A helix-borne tryptophan lies at the centre of this site on Immunity protein 30 from Lachnospiraceae, with hydrophobic side chains on one side and asparagines and an arginine on the other. The binder is a nanobody, numbered sequentially along its chain. All structures and binding effects here are computed predictions, not experimental findings.

Target: MKYYKELTAAIISEDFYLTDEIISKIKTEDDSIEYVTMILTFMENNPDIDYGMPGPIVHYVEKYYQSGYEQLLHESVIRKPTVHTLWMFNRVINGSDKPEKEKYLSSLKEISNNIGNVGVIHI

Starting nanobody: QVQLQESGGGLVQAGGSLRLSCAASGSDISLYPVGWYRQAPGKQREFVAISMIILTKYAGSVKGRFTISRDNAKNTVYLQMNSLEPEDTAVYYCNVATVLHEYWGQGTQVTVSA

Predicted starting complex, target first:
């Protein structure tokens, strides 16, 4: 990933204009679903950063909607749910067909039970 | 198509309370993430609170003072604002979004006097 360091630095700075500029370079020069995986892993480990609602990073990963994004996001919220990735997941649920929607809602129920047991999501 | 209308804004003294309403029409919003945002003059719009299927989130500056709730029978989301401070002065917007579509209300003015 050519822009990994540049992108993560911009995300940490919470400068949405700089982040969007780097995203534009990625789209043109190095566009890959690997960035979606990296961004989701980064969000899991950095739940307190302001990514926007939505910000440039969310717009970029949602470009892969119906091209692998939903599965990666679903795996991410099961692995390590955050408020921001759960918000992203809710946006996917509302756009999903009935079989997928039921699967996702079942996963949310399981996540909700785990949150209630450990009380760990810092909101 | 979803239409959103905010109401309940106004002028209140510091320490006072207001309840904002976001009434939705056109579609049932019971499973949608519904958010409240605010914009003070000369500032960027900022997140206030969001209601999701299994949880809510609040901005740090309003946590403990503001409470988001839903009345799905009325297709309406509320923001109860307690212990208001002059820094809470802003236009408050309701938002509903999916991956494909984003809907905003017109906004309601909240003014908190010292």

Initially, the binder's CDR1 lies against target N90 and N94, CDR2 covers V83, L86, W87 and L108, and CDR3 reaches E62, Y65 and R91. The framework touches target M53. Each variant is made from, and compared with, the best design so far.

The first variant changes L to Y at position 55 and L to S at position 100, where the leucines contact target V83 and L86, and Y65, respectively. It is predicted to bind worse. No reliable pose emerges, so neither mutation can be singled out.

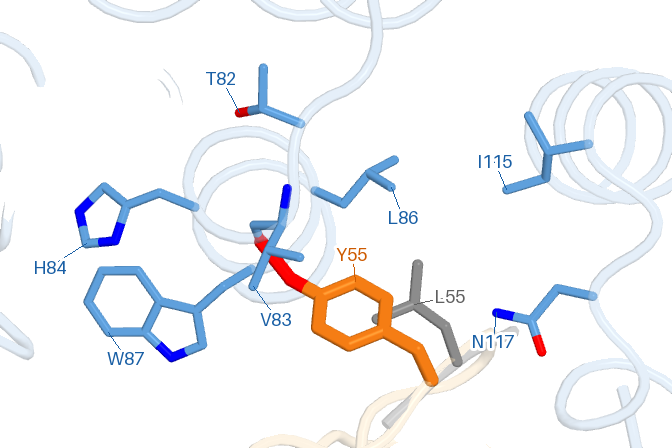
L to Y at position 55 near target V83, L86 and W87, with the old side chain gray, the new one orange and target residues blue. Dashes in these pictures mark polar contacts in a single prediction; the text goes by what most predictions agree on, which may be fewer bonds.

Next come P to V at position 33, which rests on target N90, and L to D at position 55, beside V83 and L86. Predicted binding is about the same. The pose shifts, the valine's backbone hydrogen-bonds to target N94, and the aspartate bonds to S112. These gains may offset bonds lost to N90 and M53.

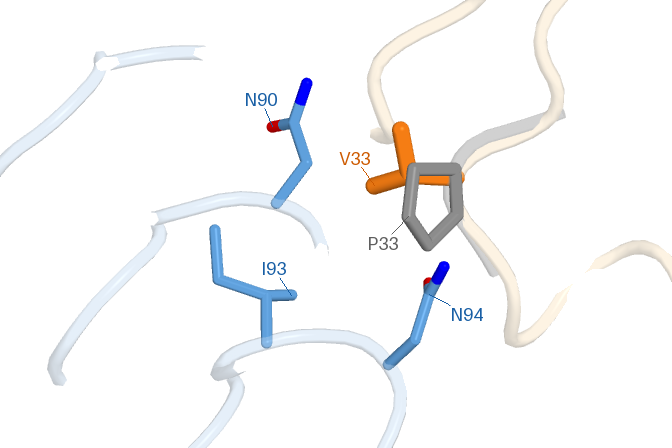
P to V at position 33 near target N90 and N94, with the old binder overlaid on the new pose.

K to N at position 57 replaces a lysine lying against target V83. This variant is predicted to bind better and is carried forward. The asparagine only grazes V83 and the target's C-terminal tail, while binder I53 gains contact with target L105. A short, neutral side chain may suit this largely nonpolar edge better than lysine.

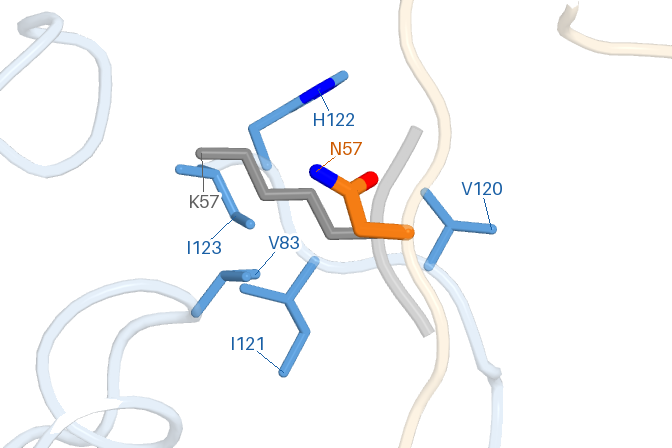
K to N at position 57 near target V83, I121, H122 and I123.

P to I at position 33 is paired with T to A at position 98. The proline touches target W87 and N90, while the threonine touches N94 and bonds to R91 through its backbone. The pair is predicted to bind worse. That bond disappears, but the isoleucine and binder V99 and E102 gain interactions with R91, leaving the cause unclear.

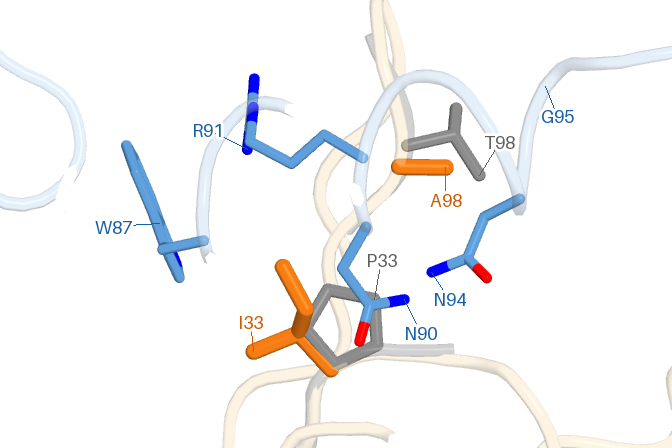
P to I at position 33 and T to A at position 98 near target W87, N90, R91 and N94.

Another variant combines P to L at position 33, I to A at position 50 and L to R at position 55. The old residues contact target W87 and N90, M53 and W87, and V83, respectively. Predicted binding shows no clear change. The alanine loses contact and the arginine makes little, but the pose shifts, and new backbone bonds to target N94 and R91 may compensate.

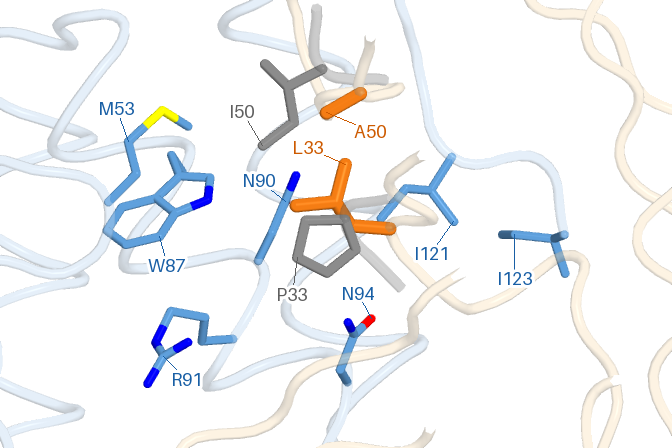
P to L at position 33 and I to A at position 50 near target M53, W87 and N90.

I to T at position 53 alters a residue that packs against target N90, I93, L105 and L108 and bonds to N90 through its backbone. On its own, this mutation is predicted to bind worse. Threonine merely brushes that patch and loses the bond, probably because it is too small and polar to fill the space.

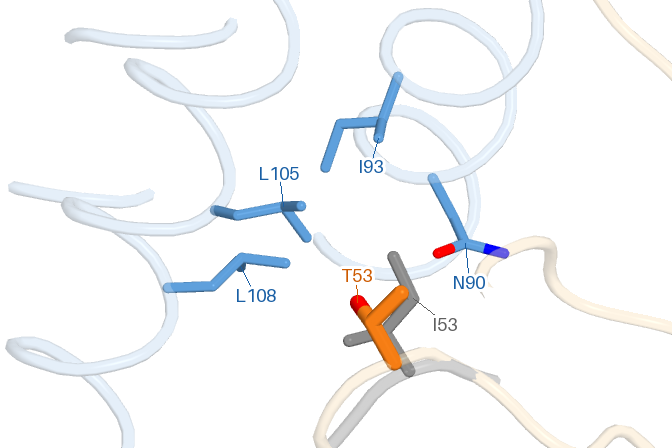
I to T at position 53 near target N90, I93, L105 and L108.

Y to T at position 32, which lies on target N94, accompanies T to R at position 56, which has no lasting contact. The result is predicted to bind worse. The threonine scarcely reaches N94, the arginine finds no partner, and backbone bonds to target N90 and R91 vanish. Nearby loop positioning may be disturbed.

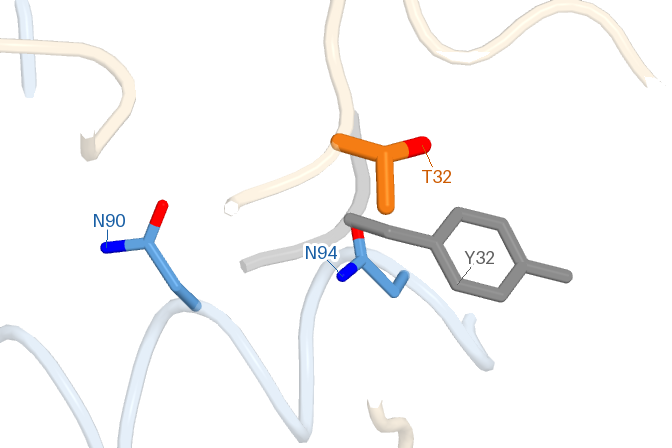
Y to T at position 32 near target N90 and N94.

I to L at position 54 changes the shape of a side chain seated among target L86, L108 and S112. The variant is predicted to bind worse. Leucine keeps L108 and S112 but loses L86, suggesting that isoleucine's branching fits better.

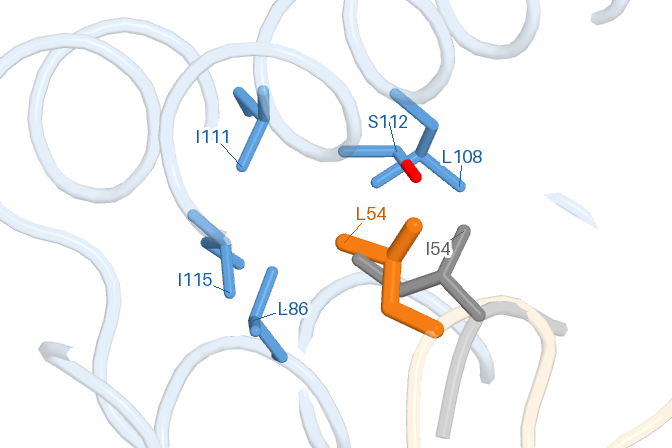
I to L at position 54 near target L86, L108 and S112.

Y to D at position 32, M to Y at position 52 and N to F at position 57 replace residues touching target N94, W87 and, faintly, V83. Together they are predicted to bind worse. The aspartate forms a salt bridge with target K101, and both new rings reach L86. However, positions 33 and 52 lose W87, and binder L31 and I53 lose their bonds to N90, which may outweigh the gains.

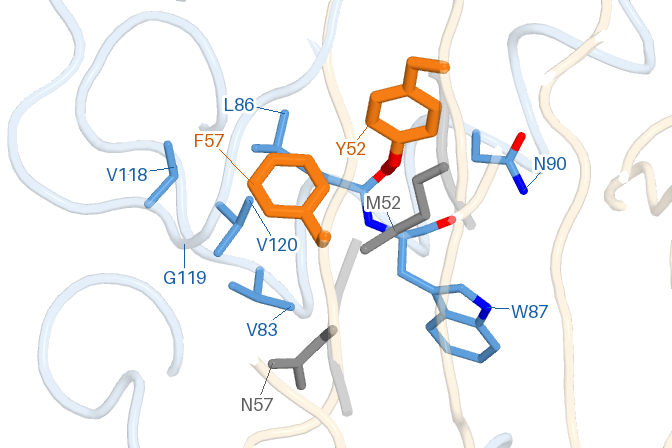
M to Y at position 52 and N to F at position 57 near target V83, L86, W87 and N90.

I to Y at position 54 places a ring where isoleucine meets target L86, L108 and S112. This design is predicted to bind worse. Tyrosine reaches target K109 but gives up L86, again suggesting that shape matters more than added bulk.

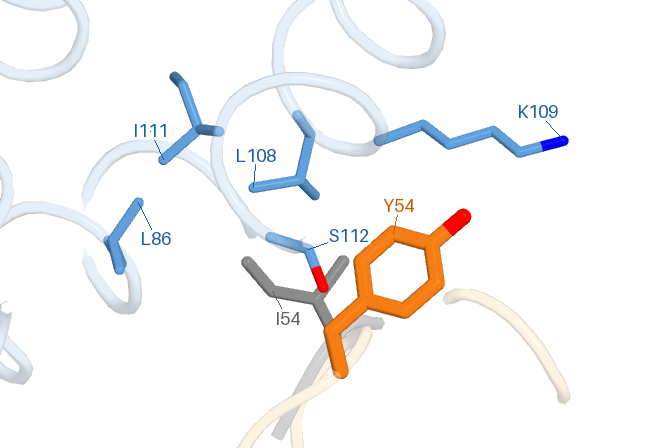
I to Y at position 54 near target L86, L108, K109 and S112.

In CDR3, A to S at position 97 joins T to Q at position 98. The alanine lightly touches target R91 and N94, while the threonine contacts N94 and bonds to R91 through its backbone. The variant is predicted to bind far better, and both mutations are kept. The serine hydrogen-bonds to R91, the glutamine stays on N94, and the backbones of binder L31, V99 and L100 gain bonds to N94, R91 and E62, respectively. This polar network probably helps, though the mutations' shares cannot be separated.

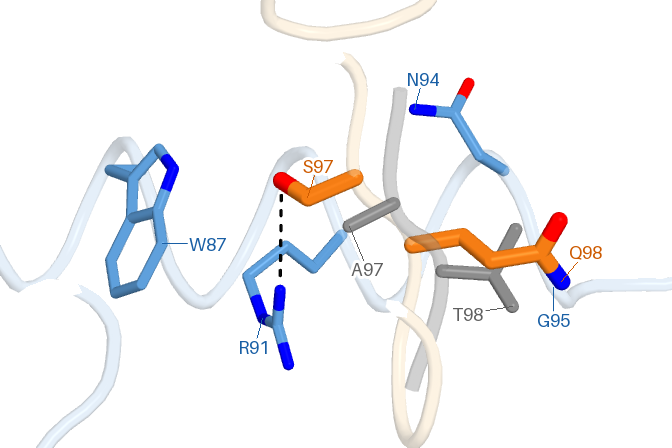
A to S at position 97 and T to Q at position 98 near target R91 and N94.

S to W at position 97 and L to E at position 100 replace the serine bonded to target R91 and the leucine lying on E62 and Y65. This combination is predicted to bind far worse. The tryptophan contacts target M53, P54, W87 and R91, but binder I50 loses W87, and the glutamate leaves Y65. Crowding, or an acid placed near target E62, could be responsible.

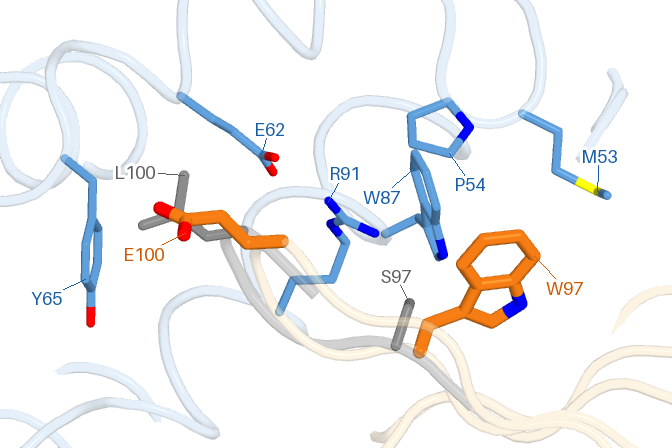
S to W at position 97 and L to E at position 100 near target E62, Y65, W87 and R91.

I to L at position 54, L to G at position 55 and E to R at position 102 are tested together. The isoleucine contacts target L86, L108 and S112, the leucine V83, and the glutamate touches P54 and forms a salt bridge with R91. The variant is predicted to bind far worse. Position 54 loses S112, the glycine makes no stable contact, and the arginine puts positive charge beside R91. Repulsion plausibly adds to the cost seen with the position 54 leucine alone.

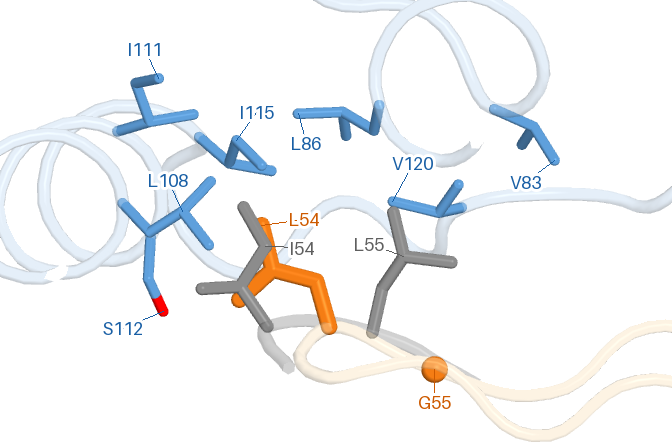
I to L at position 54 and L to G at position 55 near target V83, L86, L108 and S112.

Y to A at position 32, P to V at position 33 and I to S at position 53 alter residues contacting target N94, W87 and N90, and N90, I93 and L108, respectively. The design is predicted to bind far worse. The alanine hardly meets N94, the valine loses W87, and the serine detaches from the target. The emptied position 53 is a likely contributor, given the threonine result.

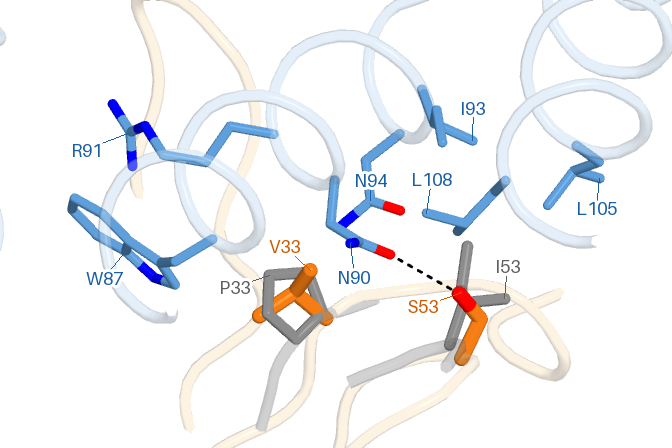
I to S at position 53 and P to V at position 33 near target W87, N90, I93 and L108.

L to I at position 55 exchanges the side chain resting on target V83. Predicted binding is essentially unchanged. Isoleucine retains V83 and adds L86, so this position appears less sensitive to branching than position 54.

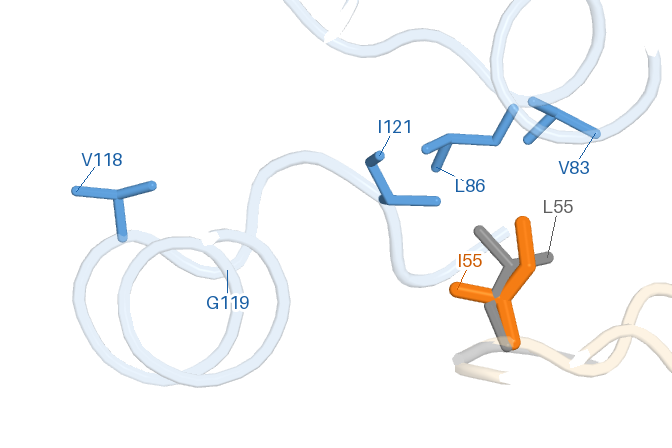
L to I at position 55 near target V83 and L86.

Y to V at position 32, S to R at position 97 and E to D at position 102 replace the tyrosine on target N94, the serine bonded to R91 and the glutamate paired with R91. The variant is predicted to bind better and is retained. The valine only skims N94, the arginine lies against W87, and the aspartate preserves the salt bridge. Binder M52, V99 and W104 gain target L86, G95 and M53, respectively. This added packing may explain the gain, and neither the tyrosine nor the serine's bond appears essential.

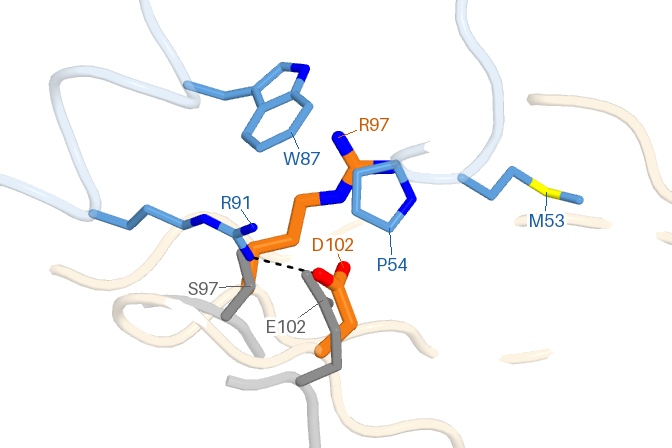
S to R at position 97 and E to D at position 102 near target P54, W87 and R91.

This is the best design overall. It carries V32, N57, R97, Q98 and D102 and is predicted to bind far better than the start, with a confidently modelled interface.

Final nanobody: QVQLQESGGGLVQAGGSLRLSCAASGSDISLVPVGWYRQAPGKQREFVAISMIILTNYAGSVKGRFTISRDNAKNTVYLQMNSLEPEDTAVYYCNVRQVLHDYWGQGTQVTVSA

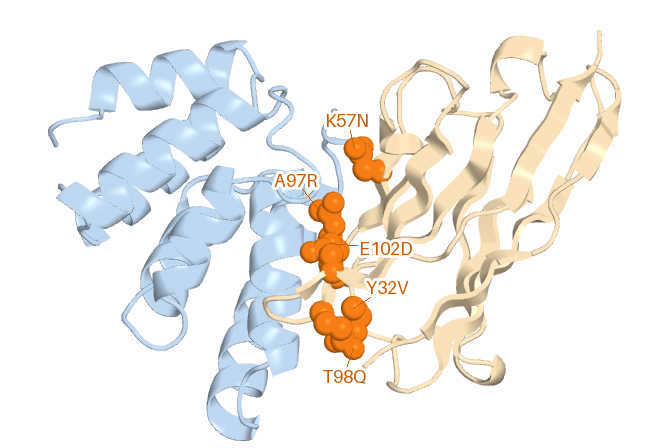
The final complex, with the target pale blue, the binder pale orange and side chains that differ from the start as orange spheres.

For this target, the predictions favor isoleucine at binder positions 53 and 54, covering target L86, N90, L108 and S112, and asparagine over lysine at position 57. Binder P33, I50, M52 and R97 surround target W87, while backbone bonds engage N90, R91 and N94. In CDR3, they favor serine or arginine at 97 alongside Q98, nonpolar residues at 99 and 100 against target Y65, and an acid at 102 facing R91. Positions 32, 33 and 55 accept some substitutions, depending on context. The clearest things to avoid are a small polar residue at 53 and leucine or tyrosine at 54. Tryptophan at 97, serine or glutamate at 100 and positive charge at 102 also look unfavorable, although each is tested only alongside other mutations.